The target was UPF0235 protein KJ975_01490 from a Myxococcota bacterium.

Target sequence: MWYAATEGSLTLEIKVFPKSPHSRLGPVDGGRLQVRIHAAPEDGAANAAVVALLARAFGVHQRAVTILLGQTSRMKSVRITGSSVDPAFFEEGFIDVKSK

Starting nanobody, numbered sequentially along the chain: QVQLVESGGGLVQAGGSLRLACIASGRSISNDIMAWFRQAPGKEREFVAAITPNGDILYYGESVKGRFTISRDNAKNTVYLQMNRLKPEDTAVYFCAADPTGIPRRIRPSNYDFWGQGTQVTVSS

Modelled complex:
């Protein structure tokens, strides 16, 4: 299971693909949500982009998104609090997030 | 009285393209999540694509990845579905739907209050 839901929070298992031409979430593959970001793989830039993308997609403030594990890895565990988005969508679907 | 009216369906050969439009009347859809669903004979209604009110987040089913693009023009109270590289498996009645809450959540038919009557898309091999 790539996610767990507990009392108002979600914990997600993700795999990050930096330097992508798209900002995209999903679908799930290999037990992890695919996360595609424009940013380079450098720790600070990639992690900030992951947090920003997840916050927009899950409809929460960036402060509600916490990288729990994998700060320096493409494979991360992330907690999101306060979202009503159903993660099951990403098992067969994906989203594209446009830059503004 | 709220109406969603789909147009642009028809018969097309595999590999071809169609552009669907859904025009709303009776209310503004500018604050709605707008979606396309499709239903093939003998199958349950399948999610195709959805778009947020301001158009910044686009949702797609995996089966249409890279081939379909949803867009909207709020000034014209209209949502579009550009369908490229069509396959026989895309044959279905395509429905436009509106969720007036505008809040991102589950992309299921039960989330949508307003529905069009559908437009037939037939893709021949």
């Amino acid at each position: 299971m790539w996610y767990a839901a507990t009392e108002g929070s979600l914990t997600l298992e993700i795999k990050v693909f930096p330097k992508s031409p798209h900002s995209r979430l999903g679908p799930v593959d290999g037990g992890r949500l695919q996360v595609r970001i424009h940013a380079a793989p450098e720790d600070g830039a990639a992690n900030a982009a992951v947090v920003a993308l997840l916050a927009r997609a899950f409809g929460v403030h960036q402060r509600a998104v916490t990288i729990l594990l994998g700060q320096t890895s493409r494979m991360k565990s992330v907690r999101i609090t306060g979202s009503s988005v159903d993660p099951a969508f990403f098992e067969e679907g994906f989203i594209d997030v446009k830059s503004k | 009285q709220v109406q969603l009216v789909e147009s642009g369906g028809g018969l097309v050969q595999a590999g071809g393209s169609l552009r669907l439009a859904c025009i709303a009347s009776g209310r503004s859809i500018s604050n709605d999540i707008m979606a396309w669903f499709r239903q093939a004979p003998g199958k349950e209604r399948e999610f195709v694509a959805a778009i947020t009110p301001n158009g910044d987040i686009l949702y797609y089913g995996e089966s249409v990845k890279g081939r379909f693009t949803i867009s909207r023009d709020n000034a014209k109270n209209t949502v579009y579905l550009q369908m490229n590289r069509l396959k026989p498996e895309d044959t279905a009645v395509y429905f436009c739907a509106a969720d007036p809450t505008g809040i991102p959540r589950r992309i299921r038919p039960s989330n949508y209050d307003f529905w069009g009557q559908g437009t037939q898309v037939t893709v021949s091999s």

Every structure and every effect on binding described here was computed, and none was measured.

## Variant 1: R106H

With R106H in CDR3, the nanobody was expected to be a stronger binder than the starting design. The arginine had only packed against D86, in a target loop, whereas the histidine kept that contact and added a hydrogen bond. The shorter, less flexible side chain may have placed a donor more conveniently for the carboxylate. This variant became the template, the design on which further swaps were made.

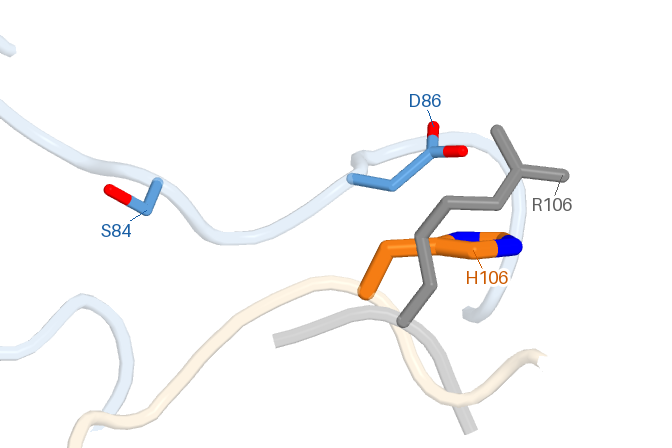
R106H beside target S84 and D86, with the old side chain in gray, the new one in orange and the target's residues in blue. Throughout, dashed lines are the polar contacts of just the one model drawn; the text goes by what most predictions agree on, which may be fewer bonds.

## Variant 2: Y59I and Y112F

Pairing Y59I in CDR2 with Y112F in CDR3 gave what was expected to be a stronger binder. Like the tyrosine, I59 packed on target F89 and I95, and it also reached G93. Position 112 made no consistent contact either way.

The surroundings rearranged too. Binder I33 and T52 came onto the helix residue F89, framework F47 moved from F89 to target E92, and binder I57 and Y60 lost their packing on I95 and F94, respectively. A smaller residue at 59 may have let the nanobody settle differently around F89, though neither swap can be credited alone. Both were carried forward.

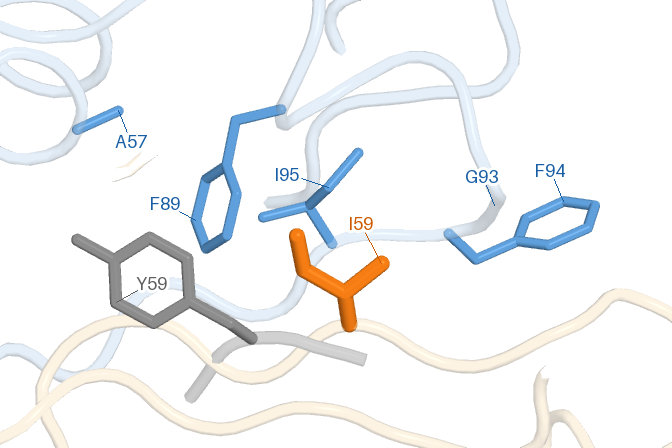
Y59I with target A57, F89, G93, F94 and I95.

## Variant 3: I107Y

The CDR3 swap I107Y was expected to make a much weaker binder. Tyrosine touched target F89 and E92 just as isoleucine had, and binder Y60 regained F94, but I33 and T52 came off F89 and F47 left E92. The larger ring probably disturbed the fit of the other side chains around F89. The template kept I107.

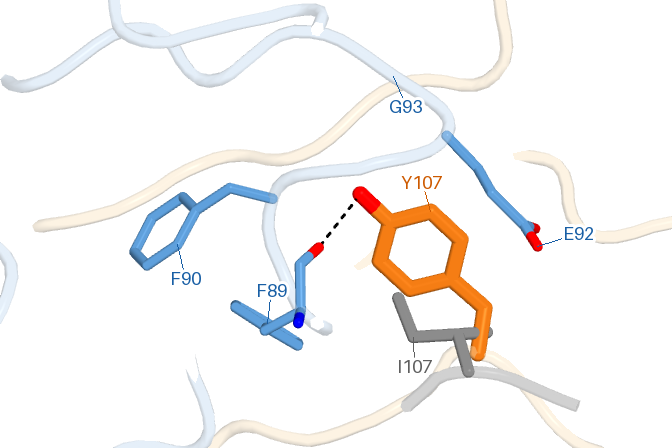
I107Y with target F89, F90, E92 and G93.

## Variant 4: T52Y

A much weaker binder was also expected from T52Y in CDR2. The small threonine had rested against target F89, and with tyrosine there the nanobody could not be placed reliably on the target. There were no new contacts to read, but lack of room for a ring is a reasonable guess. T52 stayed.

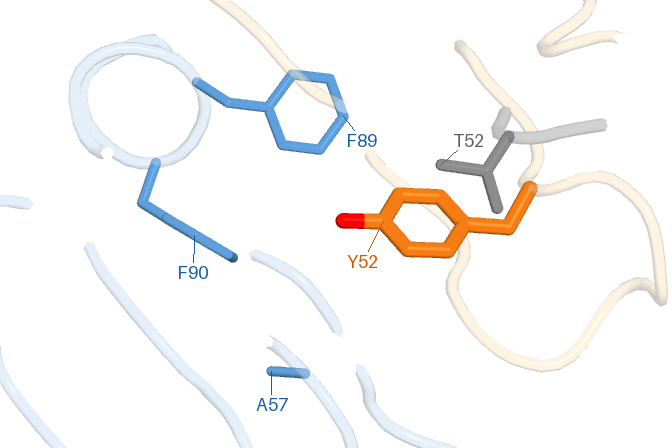
T52Y near target A57, F89 and F90.

## Variant 5: R105H

R105H, in CDR3, left the nanobody expected to bind far more weakly. Arginine and histidine alike only grazed target D86 and F89, so the contacts do not explain the loss. The arginine might have supported the loop's shape or offered favorable charge near the acidic D86, and it was retained.

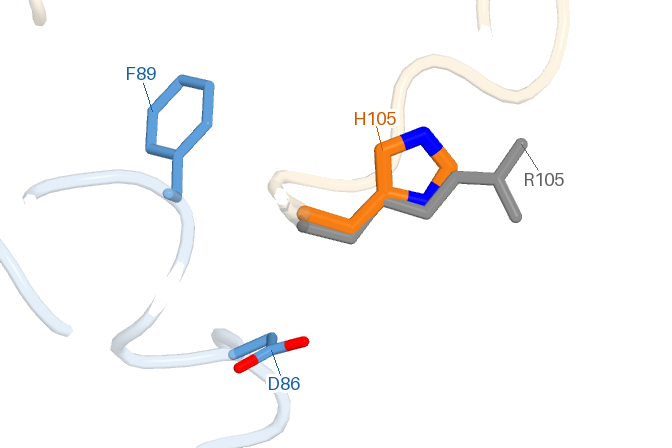
R105H with target D86 and F89.

## Variant 6: L58M

The variant carrying L58M in CDR2 was expected to be a weaker binder. L58 hydrogen-bonded backbone to backbone with D96, on a target strand, and packed against both D96 and K98. Methionine preserved the bond and the D96 packing but lost K98. That lost contact need not have been the cause, since the more flexible side chain may simply have been costlier to hold in place. Leucine remained.

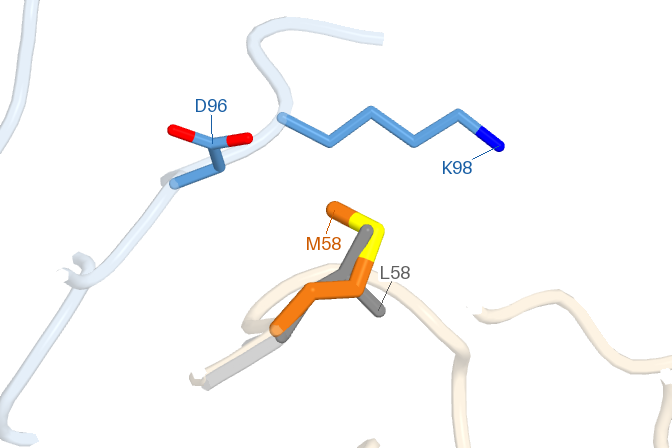
L58M with target D96 and K98.

## Variant 7: P104V

After P104V in CDR3, a far weaker binder was expected. The proline had packed on target V85 and F89 while its backbone hydrogen-bonded to that of D86. Valine gave no trustworthy model of the complex. It is hydrophobic too, but it branches at the beta carbon, next to the backbone, which may not have suited this part of the loop. The swap was dropped.

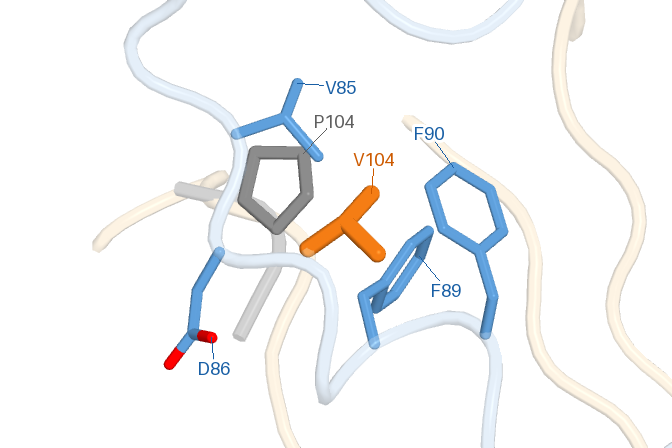
P104V laid onto the earlier design's pose, with target V85, D86, F89 and F90.

## Variant 8: P104I and I107R

Together, P104I and I107R were expected to yield a much weaker binder. No dependable pose emerged to replace the contacts of P104 with target V85, D86 and F89, or of I107 with F89 and E92. Isoleucine is beta-branched like valine, while arginine brought a long, charged side chain to a largely hydrophobic spot. Either could have been responsible, and neither was kept.

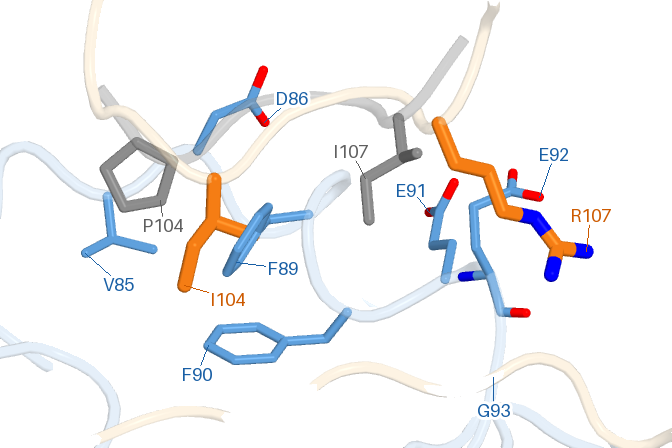
P104I and I107R laid onto the earlier design's pose, with target V85, D86, F89, F90, E91, E92 and G93.

## Variant 9: L58I

The isomeric swap L58I produced a variant expected to be a far weaker binder. The backbone bond to target D96 survived, but packing on both D96 and K98 disappeared. Moving the branch closer to the backbone probably left the side chain the wrong shape to lie over these residues. The template was unchanged.

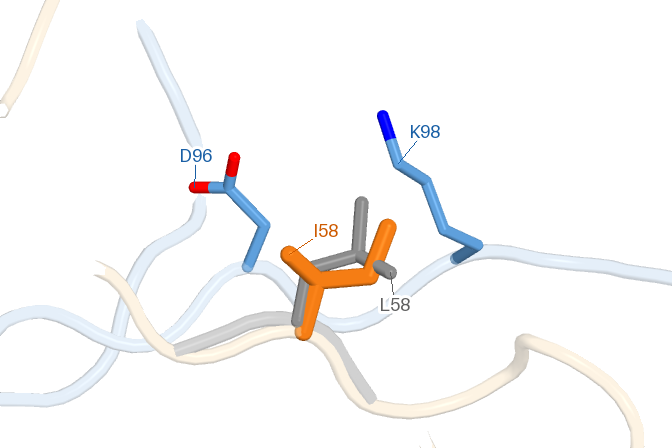
L58I with target D96 and K98.

## Variant 10: D56T and I59L

Two CDR2 swaps, D56T and I59L, were together expected to weaken binding greatly. Threonine kept the backbone hydrogen bond to target K98 but could not form the salt bridge that aspartate had made with K100. Leucine touched F89, G93 and I95 as isoleucine had, yet binder I33 and T52 lost F89. The missing charge, the altered packing or both could have mattered. Neither swap went forward.

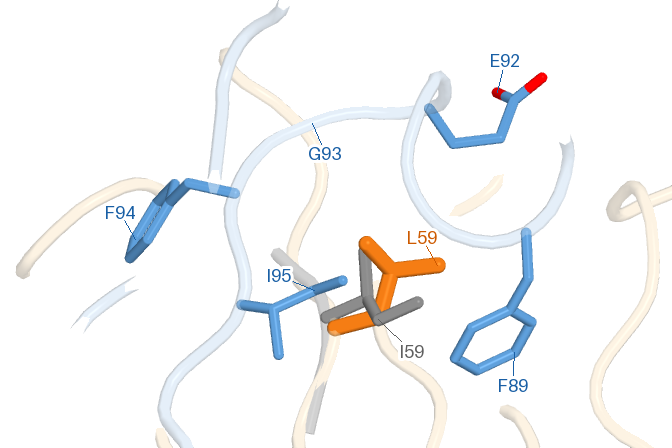
I59L with target F89, E92, G93, F94 and I95.

## Variant 11: I57V

With I57V in CDR2, the nanobody was expected to be about as strong a binder as the template. I57 had packed on target A57 and F90, both in helices, and valine, one carbon shorter, reached only A57. The F90 contact therefore seemed dispensable so long as a compact hydrophobic residue occupied the site. With nothing gained, isoleucine stayed.

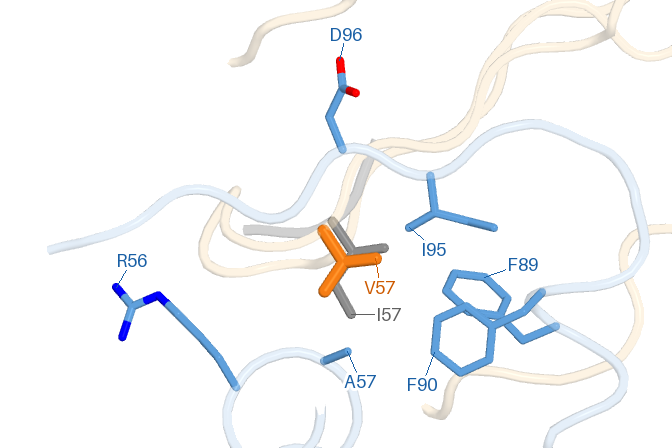
I57V with target R56, A57, F89, F90, I95 and D96.

## Variant 12: P104Y

P104Y was expected to make the nanobody a stronger binder. Tyrosine retained the packing on target V85 and F89 and the backbone bond with D86, while binder I107 lost its contact with E92. No new partner accounts for the gain, though the ring may have covered the same hydrophobic patch more fully. Proline was evidently not essential, and tyrosine, unlike valine and isoleucine, has no beta branch. This variant became the template.

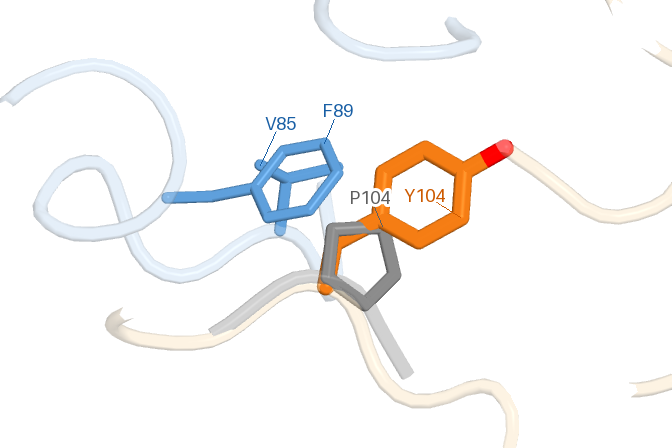
P104Y with target V85 and F89.

## Variant 13: L58Y

A weaker binder was expected when L58Y was made on the new template. Tyrosine reproduced the leucine's backbone bond to target D96 and its packing on D96 and K98. The contacts thus offer no explanation, and touching the same residues did not guarantee an equally good fit. L58 was kept.

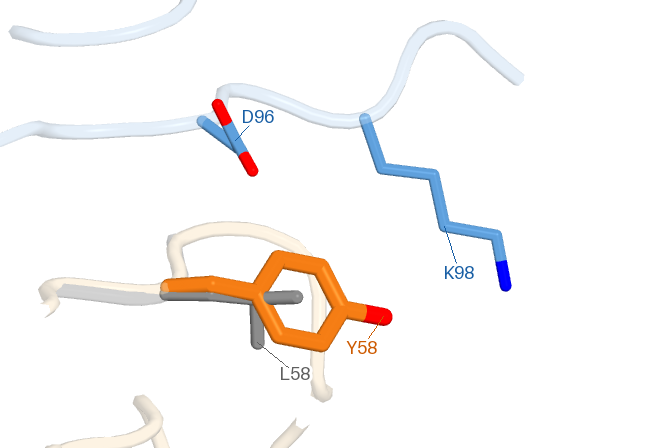
L58Y with target D96 and K98.

## Variant 14: R105M

The R105M variant was expected to be a much weaker binder. Where arginine had just brushed target D86 and F89, methionine packed on I95, and binder D56 gained a salt bridge to target R56. Meanwhile binder I57 lost A57 and F90, and H106 lost the packing it had by then acquired on E92. Such scattered changes suggest a shifted pose. Taken with R105H, this hinted that the arginine helped position the interface despite touching so little of it, and it stayed.

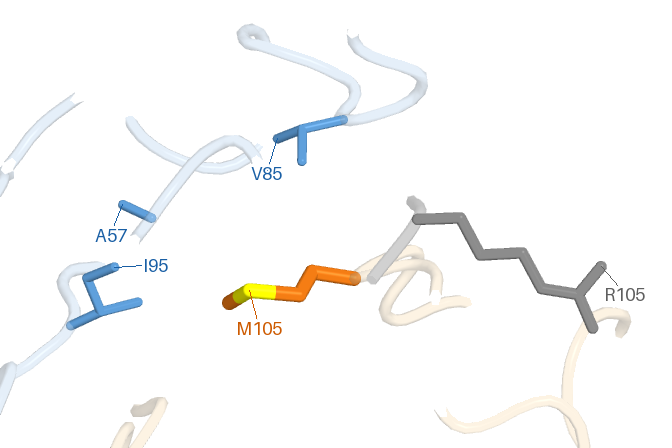
R105M with the old binder laid onto the new pose, beside target A57, V85 and I95.

## Variant 15: I107F

Introducing I107F gave a nanobody expected to be a far weaker binder. Phenylalanine still packed on target F89, but binder I33 and T52 lost F89 and F47 lost E92, the same losses seen with tyrosine. That points to the ring's bulk, more than tyrosine's hydroxyl, as the likely problem. The swap was discarded.

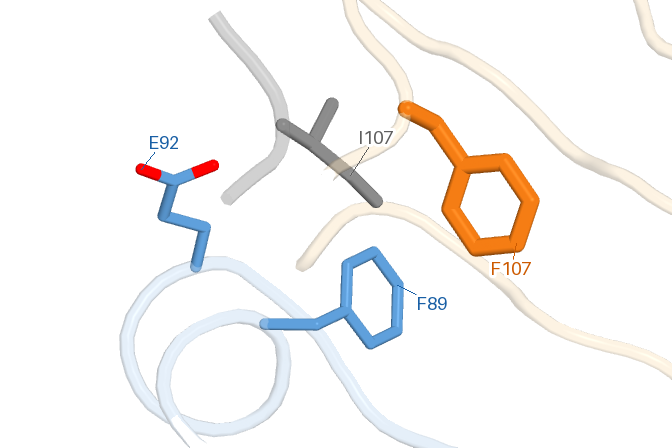
I107F with target F89 and E92.

## Variant 16: L58F

L58F was expected to be neither a stronger nor a weaker binder than the template. Phenylalanine held the backbone bond and packing with target D96 while giving up K98. Since tyrosine had kept K98 and fared worse, that contact did not by itself decide the outcome here. The ring seemed acceptable, and tyrosine's hydroxyl may have been the liability. Leucine was left in place.

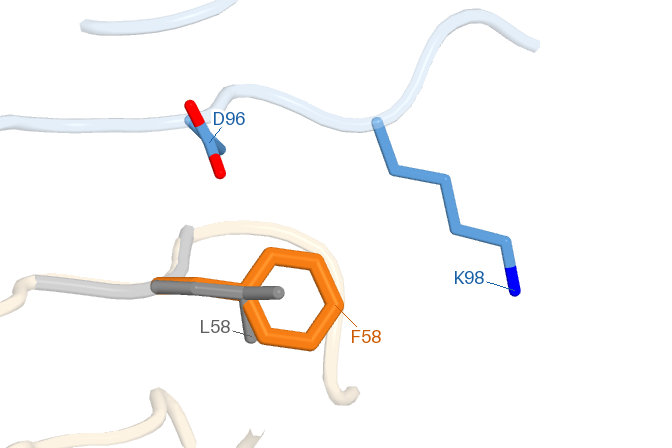
L58F with target D96 and K98.

## Variant 17: I57Y

For I57Y, the expectation was a much weaker binder. Isoleucine had fitted against target A57 and F90, but tyrosine left no credible bound arrangement. Given that valine was tolerated, this site against the helices probably could accept a slightly smaller side chain but not a much larger one. I57 remained.

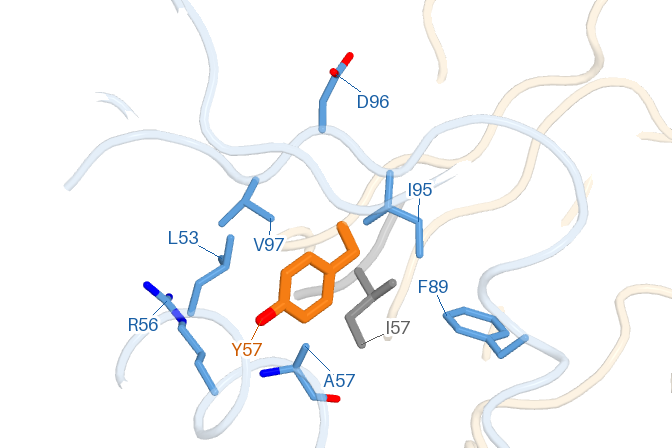
I57Y near target L53, R56, A57, F89, I95, D96 and V97.

## Variant 18: I59T

Making I59T was expected to leave a far weaker binder. I59 had packed on target F89 and I95, and with threonine the position of the nanobody became uncertain. Threonine keeps the beta branch but is smaller and polar, so it probably served this hydrophobic patch poorly. The template kept I59.

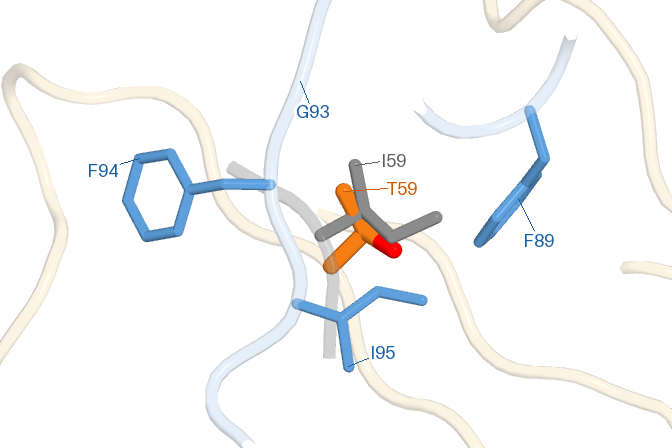
I59T near target F89, G93, F94 and I95.

## Variant 19: D56W

D56W resulted in what was expected to be a weaker binder. The backbone bond to target K98 persisted, the tryptophan added packing on target R56, and binder I107 regained E92, so the contacts do not account for the decline. Although the aspartate had no salt bridge in this template, its charge may have suited the nearby target R56, K98 and K100. The swap was not adopted.

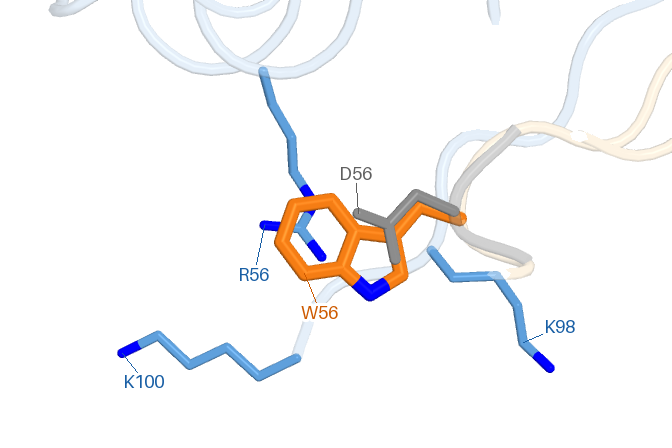
D56W with target R56, K98 and K100.

## The resulting design

The best design was variant 12, carrying Y59I, P104Y, R106H and Y112F. Its interface was modelled with confidence, and it was expected to be a much stronger binder than the starting nanobody.

Final sequence: QVQLVESGGGLVQAGGSLRLACIASGRSISNDIMAWFRQAPGKEREFVAAITPNGDILIYGESVKGRFTISRDNAKNTVYLQMNRLKPEDTAVYFCAADPTGIYRHIRPSNFDFWGQGTQVTVSS

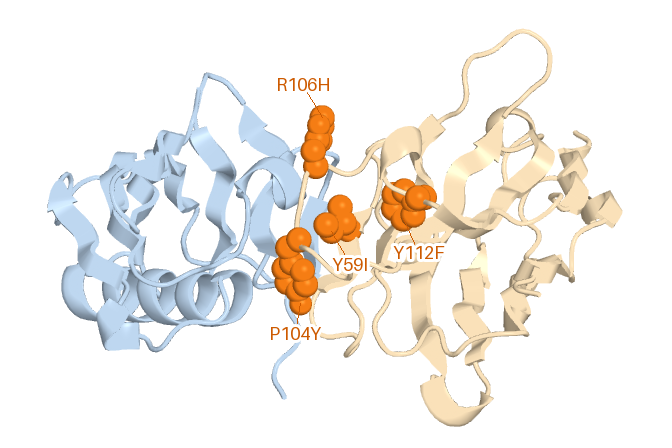
The whole final complex, with the target in pale blue, the binder in pale orange and side chains that differ from the start as orange spheres.

## What this target wants

Above all, the predictions favored a close hydrophobic fit around target F89, supplied by binder I33, T52, I59, Y104 and I107. Position 59 did best as isoleucine, which also reached I95. Position 104 did best as tyrosine, covering V85 and F89, and poorly as valine. Position 57 needed a compact aliphatic residue, isoleucine or valine, against target A57. Aromatic rings at 52, 57 and 107, and threonine at 59, were strongly disfavored.

Backbone hydrogen bonds formed the other support, joining binder D56, L58 and Y60 to target K98, D96 and F94, and Y104 to D86. Framework E62 and K65 added packing on F94. Keeping those bonds was not enough, however: at 58 the predictions favored leucine or phenylalanine over methionine, tyrosine and especially isoleucine.

Among the polar positions, they favored aspartate at 56, near the target's basic residues, and histidine at 106, which in the final model packed on A88 and E92 and hydrogen-bonded to E92. They also favored leaving R105 alone, since both replacements were predicted to be very costly even though it scarcely touched the target.